The target is a DUF2147 domain-containing protein from Aquimarina.

Target sequence: MKNILLIISLFVYSVATAQKSTDNFEGNWKMEEGFIVHIDKEEKIFRGTIVKKNKVILENIAFENNQWTATLIKPKDGKKVNCTLLLEGQKLKVIVKKGFVSKTLTWSKQL

Starting nanobody binder, numbered sequentially along the chain: EVQLVESGGGLVQAGGSLRLSCVASGIDIGELLLAWYRQPPGNERDWVATIFDDDIAYADSVKGRFTVSRDNAKNTLYLQMNSLEPEDTATYYCWDFFWLIWGQGTLVTVSS

This is the structural model for those sequences.
């Protein structure tokens, strides 16, 4: 008696968090490391600065190719790392890829 | 290549003190946003303290007991831990925000 293997294809709904060109990053965002990043907007470009030192840490936050891309900046030597930004409610995800590794920083909206 | 190496962990009685070191190599320590994290046994990593430039921030649970300092000549970050409690028992990690790297950790055990 041969058993027939039935392959059941499950319909998986892909719930993609769509990034929108109308996403608004403005406000104060608390890093897990205890600093506050203020994001403001000039025209269609956002910029993030560390509060109290007025040091730019995120620049050129812009919507391109259905993604929010930005540059994470080391204030002292100006070295730059590309990242993508994603809004999830009161959380801001900063997604950084370095070689084969991906790191996600999660900042919380300061009320 | 940027590396972070922690040292100075050990066994200490409650109320005691310990100083942890984090030596950076491959980059100047002044180019880093450096944080201390700790992972208690069986728990998630918790933020402890951060130094960026001349700004320092502490978690509420360690304020007044822990002090961050650095020595640029030795390319080293320090965590001075005073008035230690059994709840401070954890593996302590040094972390750099801009390079997204962790050290391997140093174990601190505080006995009652």
């Amino acid at each position: 008696m041969k058993n027939i293997l039935l392959i059941i294809s499950l319909f998986v709904y892909s719930v993609a968090t769509a990034q929108k060109s109308t996403d608004n990053f403005e406000g104060n965002w608390k890093m897990e490391e205890g600093f506050i990043v203020h994001i403001d907007k000039e025209e269609k470009i956002f910029r993030g600065t560390i509060v109290k030192k007025n040091k730019v840490i995120l620049e050129n936050i812009a919507f391109e190719n259905n993604q929010w891309t930005a540059t994470l900046i080391k204030p002292k030597d100006g070295k730059k790392v590309n990242c993508t930004l994603l809004l999830e409610g009161q959380k801001l995800k900063v997604i950084v890829k370095k070689g084969f590794v991906s790191k996600t920083l999660t900042w919380s909206k300061q009320l | 290549e940027v590396q972070l190496v922690e040292s100075g962990g050990g066994l200490v009685q409650a109320g005691g003190s310990l100083r942890l070191s984090c030596v950076a190599s491959g980059i100047d320590i002044g180019e880093l946003l450096l944080a201390w994290y700790r992972q208690p046994p069986g728990n998630e990593r918790d933020w402890v303290a951060t130094i960026f430039d001349d700004d320092i921030a502490y978690a509420d649970s360690v304020k007044g007991r822990f002090t961050v300092s650095r020595d640029n000549a030795k390319n080293t970050l320090y965590l001075q831990m005073n008035s230690l409690e059994p709840e401070d028992t954890a593996t302590y990690y040094c972390w750099d925000f801009f390079w997204l790297i962790w050290g391997q950790g140093t174990l601190v055990t505080v006995s009652s």

Every structure and binding effect described here is a computational prediction, not a measurement.

## Variant 1

Q: What is predicted to happen to binding when the binder carries L33H?

A: Binding is predicted to deteriorate sharply. In the starting design, L33 of CDR1 rests against the target's loop residue E33. With histidine, no reliable complex emerges, perhaps because a rigid, polar ring fits this spot poorly.

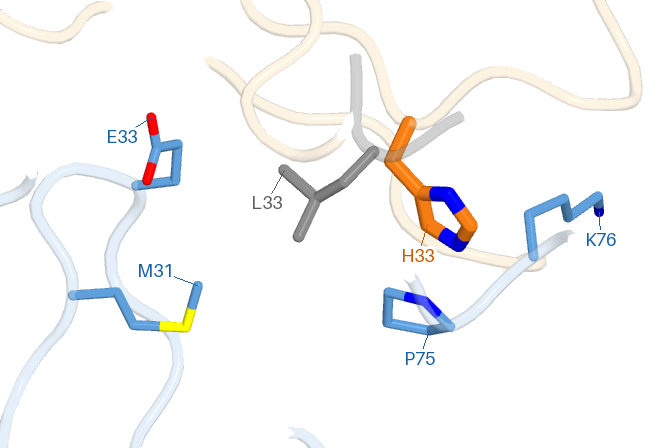
L33H near target M31, E33, P75 and K76, with the old side chain gray, the new one orange and target residues blue. Only one of the repeated predictions is pictured each time, with dashes for its possible hydrogen bonds; the description keeps to bonds found in a majority of the models.

## Variant 2

Q: Do D55N and L100I leave the modelled target bound more firmly than the running best does?

A: No, far less firmly. D55 in CDR2 lies against target F35 and K53, and L100 in CDR3 against target V96 and K103. Both mutations are conservative, yet the binder cannot be placed with confidence. Either could be responsible.

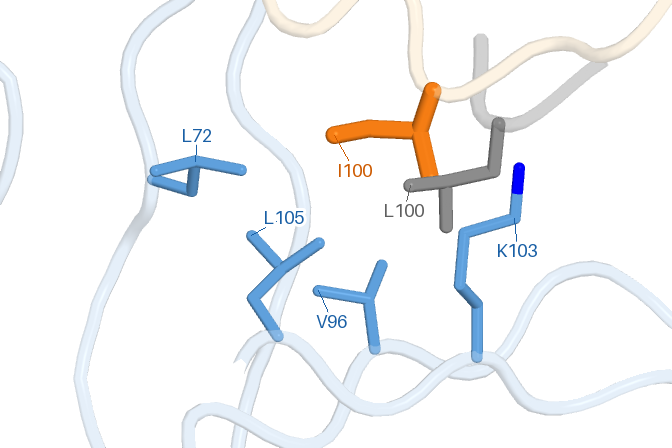
L100I beside target L72, V96, K103 and L105.

## Variant 3

Q: Is the W95K and W99Q variant worth synthesizing for tighter binding?

A: No, it is predicted to bind much worse. In CDR3, W95 contacts target E33 and L105, while W99 only grazes target K74, K79 and K98. No dependable binding geometry remains. Lysine could in principle pair with E33, but it cannot reproduce an indole's broad surface; the two mutations' effects are not separated.

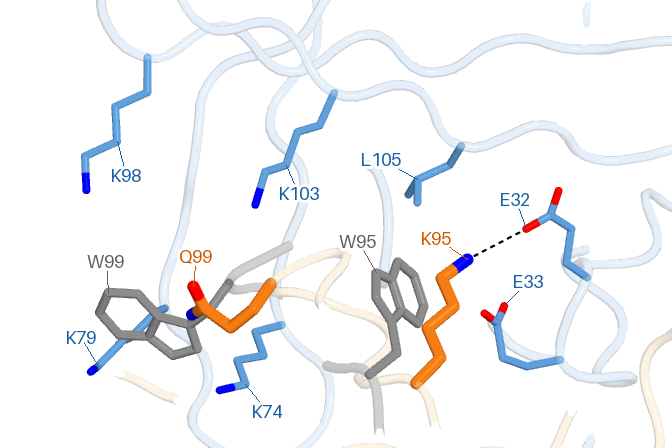
W95K and W99Q among target E33, K74, K79, K98 and L105.

## Variant 4

Q: How do D55E and F98L affect the computed favourability of binding?

A: It goes down steeply. F98 in CDR3 covers target I57, I73, K74 and P75, and the variant has no convincing fit. Leucine may fill that patch less well, or the longer glutamate may crowd target F35 and K53.

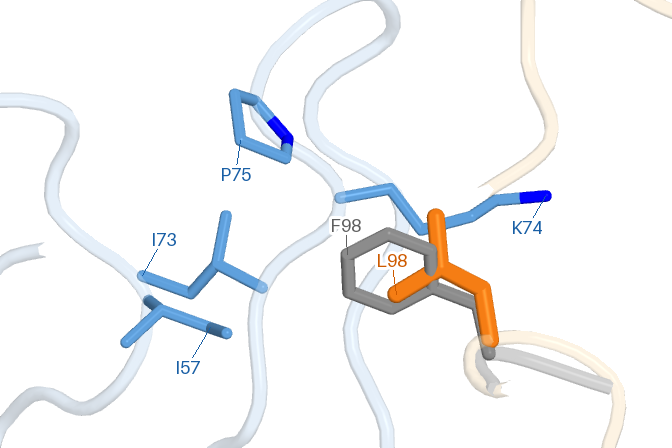
F98L, laid onto the earlier design's pose, with target I57, I73, K74 and P75.

## Variant 5

Q: Is D55K predicted to be deleterious to binding?

A: Yes, severely. D55 sits beside target F35 and K53, and this mutation alone leaves the complex unresolved. A long, positive side chain probably repels K53 and the neighbouring target lysines.

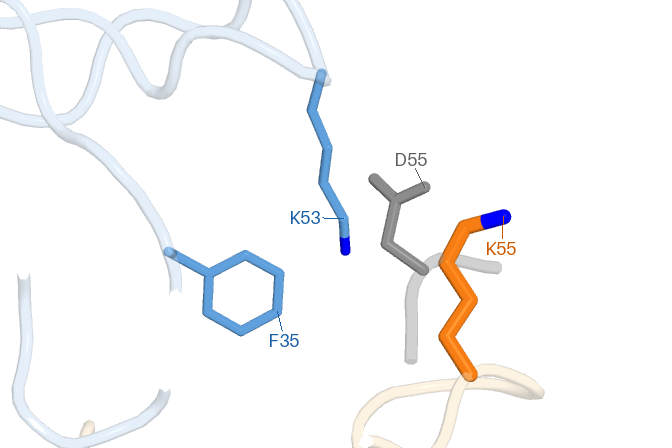
D55K next to target F35 and K53.

## Variant 6

Q: What happens to predicted binding with L33S and F52R?

A: It deteriorates greatly. L33 loses most of the side chain that meets target E33, and F52 in CDR2 gives up the ring lying on target F35 and I50. No trustworthy complex forms, plausibly because both mutations remove nonpolar surface.

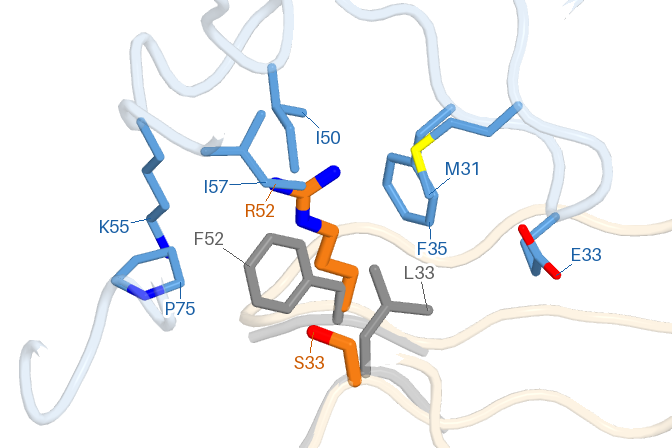
F52R and L33S, overlaid on the earlier pose, with target E33, F35, I50 and K55.

## Variant 7

Q: I'm curious whether D55Y with F98Y holds the target more firmly than the running best in the prediction.

A: No, much less firmly. The binder's placement becomes uncertain. Tyrosine at 55 adds bulk against target F35 and K53, while at 98 it brings a hydroxyl to the largely nonpolar patch around target I57 and P75. Either might be unwelcome.

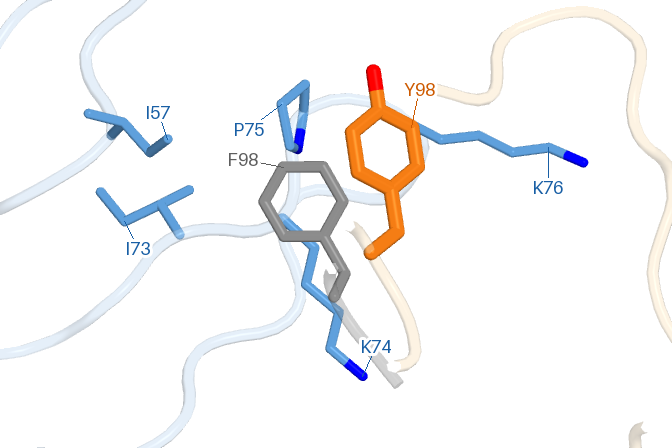
F98Y facing target I57, I73, K74, P75 and K76.

## Variant 8

Q: Do the predictions make T50L with D54W worth synthesizing?

A: No, expected binding is far weaker. In CDR2, T50 hydrogen-bonds to the backbone of target E33 and touches F35, while D54 just brushes target K53. No credible complex results. Leucine has no hydroxyl for that bond, though the bulky tryptophan may also contribute.

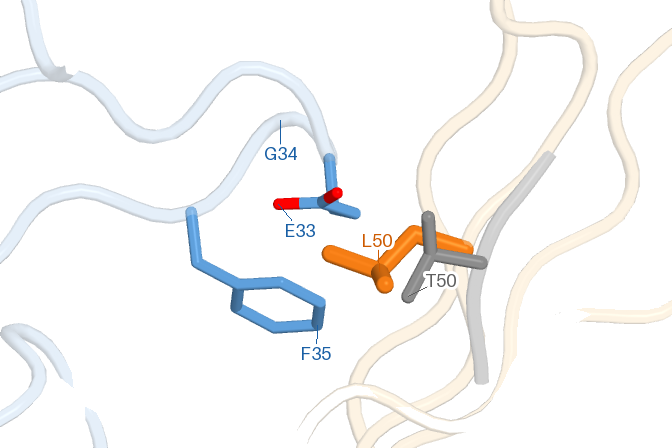
T50L, superimposed on the earlier pose, with target E33, G34 and F35.

## Variant 9

Q: How does the predicted favourability of binding respond to A35G and D53R?

A: It falls a long way. A35 in CDR1 hardly reaches target E33, but D53 in CDR2 forms a salt bridge with target K55. The variant finds no reliable placement. Arginine would turn that attraction into repulsion, although glycine could also loosen the binder's fold.

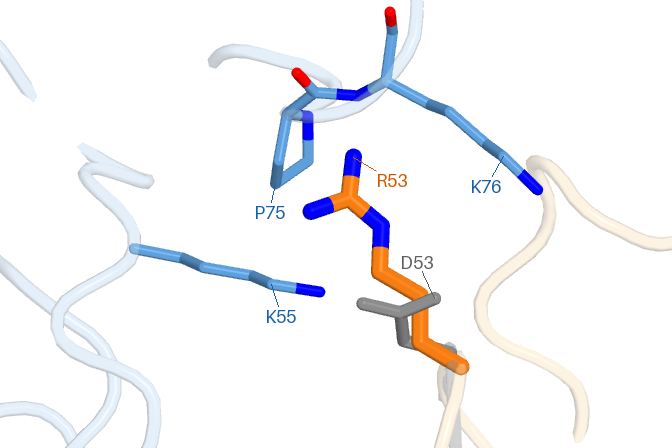
D53R, laid onto the earlier pose, near target K55, P75 and K76.

## Variant 10

Q: Is D53Y deleterious to modelled binding?

A: No, it is advantageous, and this becomes the running best. The salt bridge to target K55 gives way to tyrosine packing against target K53, probably because an aromatic ring suits a lysine's hydrocarbon stem. Elsewhere, binder D28 pairs with target K76, L33 reaches target M31, and D55 reaches target K52. Binder E31 also escapes the like charge of target D77, so the benefit may be spread across the interface.

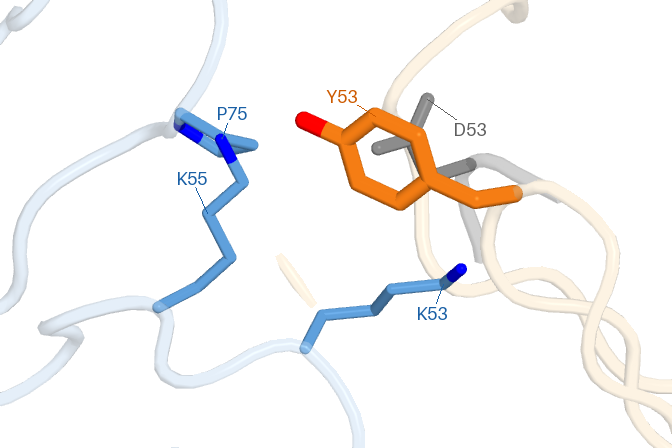
D53Y with target K53, K55 and P75.

## Variant 11

Q: What is expected to happen to binding with Y53D and F97L?

A: It deteriorates drastically, leaving no well-defined complex. Y53D merely restores the starting aspartate, which did support a complex, so suspicion falls on F97L. F97 in CDR3 sits among target M31, I57, L72, L105 and W107, a hydrophobic pocket that leucine probably underfills.

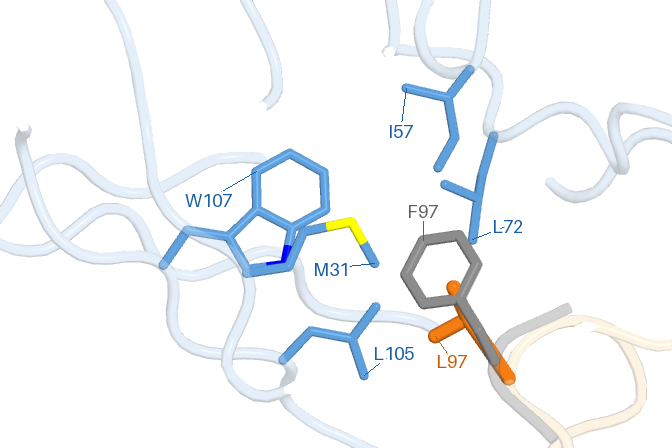
F97L amid target M31, I57, L72, L105 and W107.

## Variant 12

Q: Are A57L and W99E predicted to bind the target more firmly than the running best?

A: Yes, far more firmly, and both join Y53 in the running best. In CDR2, leucine extends alanine's contact with target G34 to F35. Where W99 leaned on target K74, glutamate forms salt bridges with K74 and K79, keeping the backbone hydrogen bond to target K98. Binder W95 also gains a hydrogen bond to target E33 but loses contact with L105. Added packing and charge complementarity are both plausible causes, and neither is tested alone.

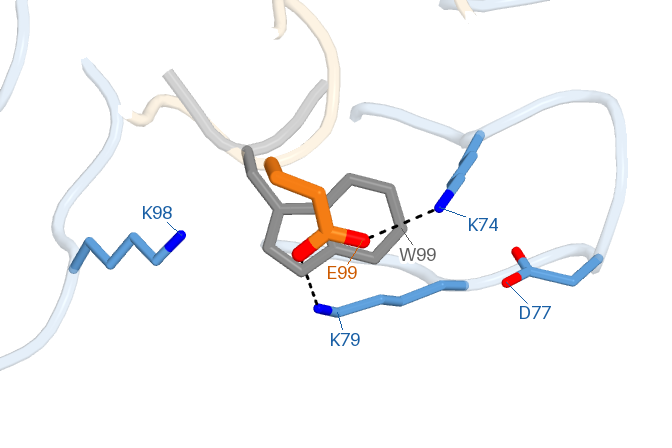
W99E with target K74, D77, K79 and K98.

## Variant 13

Q: Is the L33R and Y53K variant worth making for tighter binding?

A: No, predicted binding is much poorer. L33 rests on target E33, and Y53 now lies along target K53 and K55; neither contact can be traced in the variant's uncertain complex. The new lysine would face two positive charges, and arginine may be too large for position 33 despite the nearby acid.

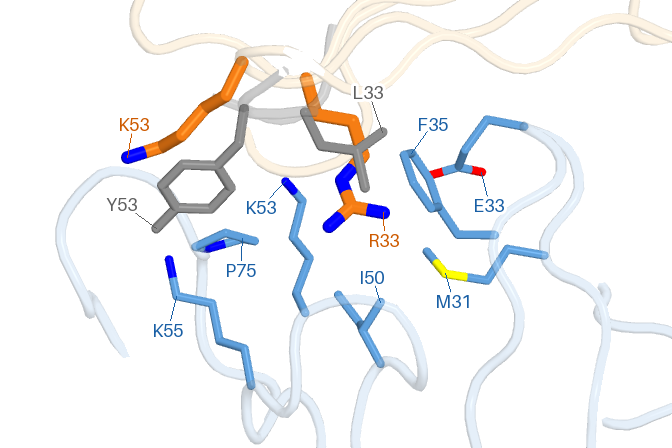
L33R and Y53K near target E33, F35, K53 and K55.

## Variant 14

Q: How does D55T affect the computed favourability of binding?

A: It is essentially unaffected, and D55 stays. By now the aspartate touches target F35 and forms salt bridges with the helical K52 and K53. Threonine keeps the F35 contact and hydrogen-bonds to K53. A small polar residue therefore seems sufficient in this background, even without a negative charge.

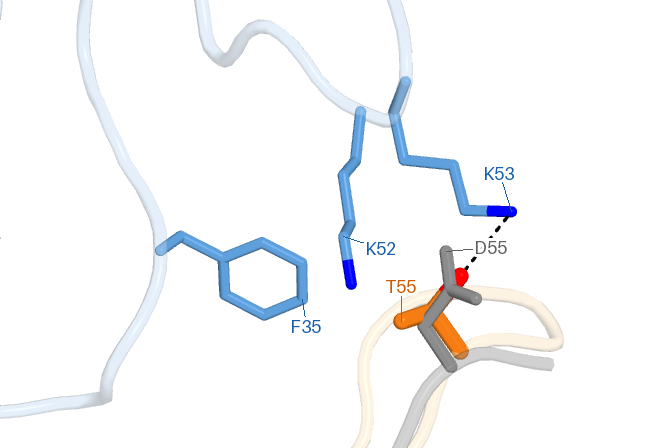
D55T beside target F35, K52 and K53.

## Variant 15

Q: Are L32G and L100T deleterious to predicted binding?

A: No, they are advantageous together, and both enter the running best. Position 32 in CDR1 only skims target K74, before and after. T100 retains leucine's contacts with target V96 and K103 and its backbone hydrogen bond to K103, but no longer reaches K98. Binder L33 gains target F35 and F97 gains target I57, while E99 loses its bridge to K74 and E31 again nears target D77. These mixed shifts do not clearly explain the improvement or credit either mutation.

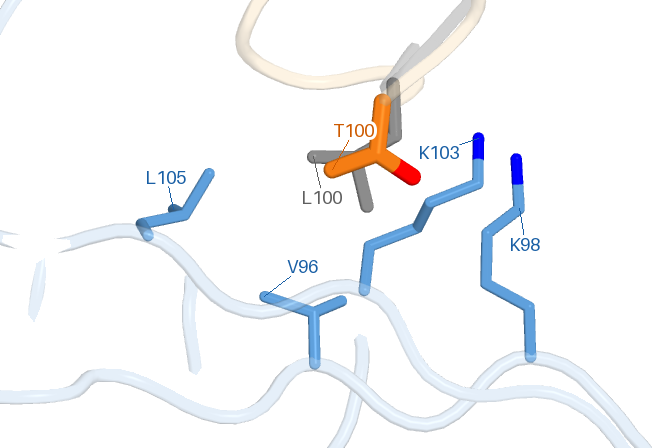
L100T with target V96, K98, K103 and L105.

## Variant 16

Q: What happens to modelled binding when the binder carries T100V?

A: It deteriorates. Valine is shaped much like threonine and still touches target V96 and K103, but the backbone hydrogen bond to K103 disappears. Binder R45 also approaches that like-charged lysine, and F98 loses target L72. Since leucine made the same backbone bond, a shift in the loop is a likelier explanation than a strict need for a hydroxyl.

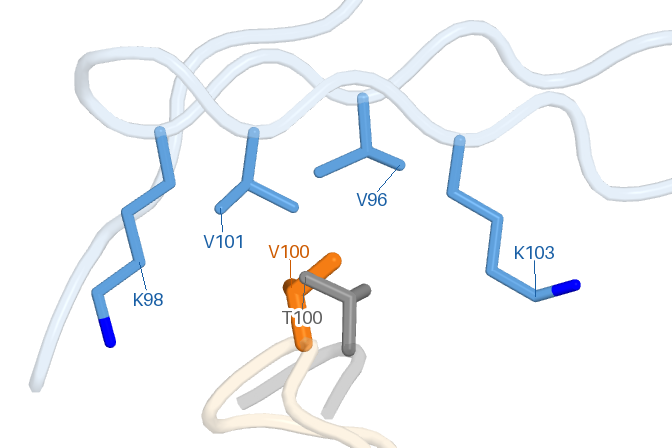
T100V with target V96, K98, V101 and K103.

## Variant 17

Q: Does G32R leave the target more firmly bound than the running best, as computed?

A: No, far less firmly. Glycine grazes target K74, and arginine only grazes target D77. Binder F52 loses target K55 and F98 loses target L72, yet D28 and E99 regain salt bridges. The contacts do not account for so large a drop; arginine may disturb CDR1 or sit poorly near the target's lysines.

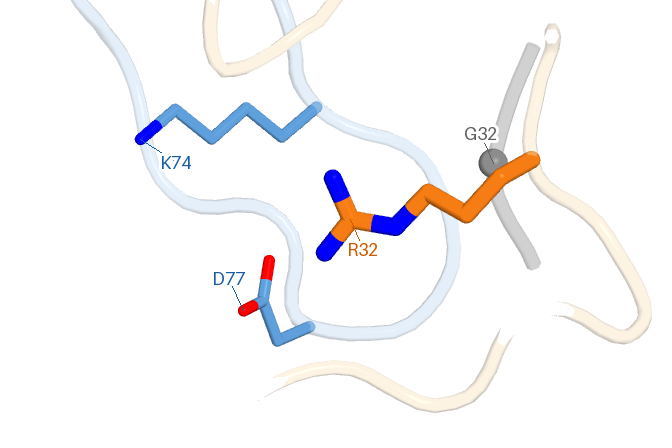
G32R near target K74 and D77.

## Variant 18

Q: Would F52H with F98V be worth synthesizing?

A: No, it is expected to bind far worse. F52 spans target F35, I50, K53 and K55, and F98 covers target I57, L72, I73, K74 and P75. With a polar ring at one site and a small side chain at the other, no secure fit emerges. Lost hydrophobic packing at either could explain this.

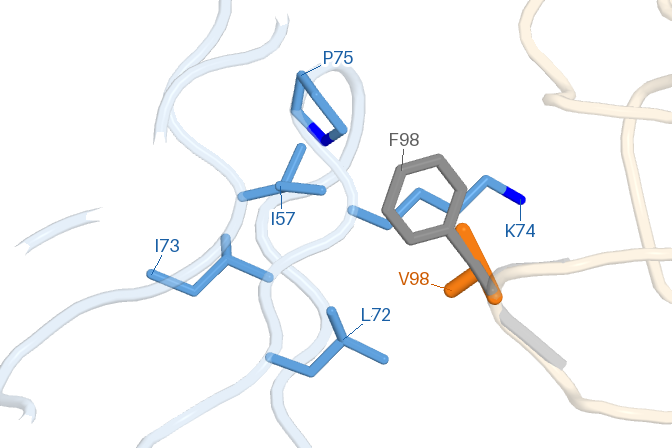
F98V, overlaid on the earlier pose, with target I57, L72, I73, K74 and P75.

## Variant 19

Q: How is the predicted favourability of binding affected by E31I?

A: It is about the same, so E31 is kept. This CDR1 glutamate touches target K76 and lies near the like-charged D77. Isoleucine removes that repulsion and contacts K74, K76 and D77, but any gain may be offset by losing an acid among lysines.

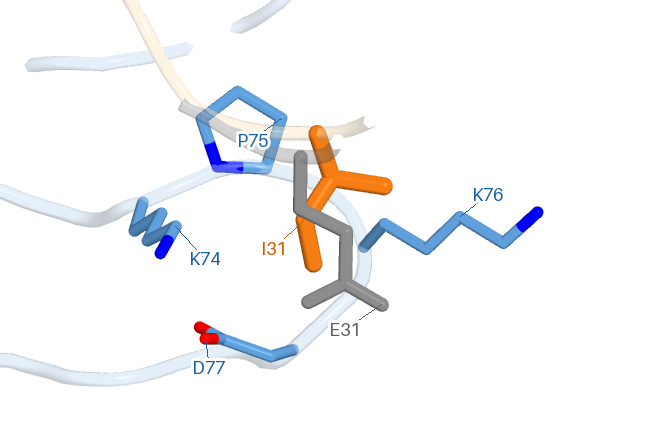
E31I beside target K74, P75, K76 and D77.

## What this target wants

The best design is variant 15, carrying L32G, D53Y, A57L, W99E and L100T, and it is predicted to bind far better than the start.

Final binder: EVQLVESGGGLVQAGGSLRLSCVASGIDIGEGLLAWYRQPPGNERDWVATIFYDDILYADSVKGRFTVSRDNAKNTLYLQMNSLEPEDTATYYCWDFFETIWGQGTLVTVSS

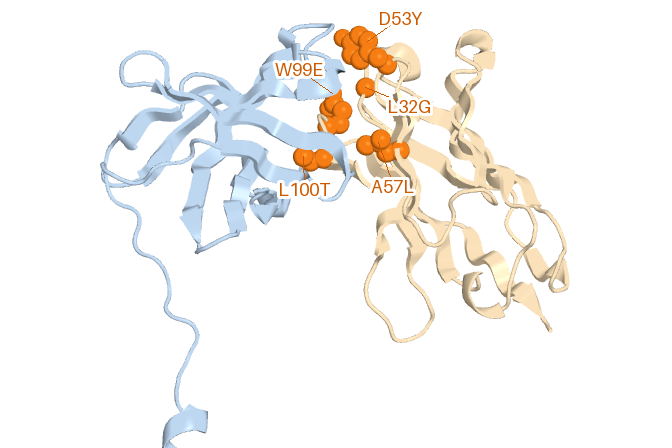
The final complex, with the target pale blue, the binder pale orange and side chains that differ from the start as orange spheres.

The predictions favor an aromatic core: binder F97 in the pocket of target M31, I57, L72, L105 and W107, F98 beside it, and F52 on target F35 and I50. Around target E33, they favor keeping binder L33 and the hydrogen-bonding Y37, T50 and W95. Much of this evidence comes from paired mutations or unchanged contacts, so individual contributions remain uncertain.

Around the lysine-rich rim, they favor tyrosine at binder position 53, aspartate or threonine at 55, and glutamate at 99 together with leucine at 57. Threonine at 100, introduced with glycine at 32, outperforms valine and preserves the backbone bond to target K103. Position 31 accepts either glutamate or isoleucine.

The predictions disfavor shrinking the core aromatics, replacing L33 with polar residues, and adding positive charge, most clearly at binder positions 32 and 55.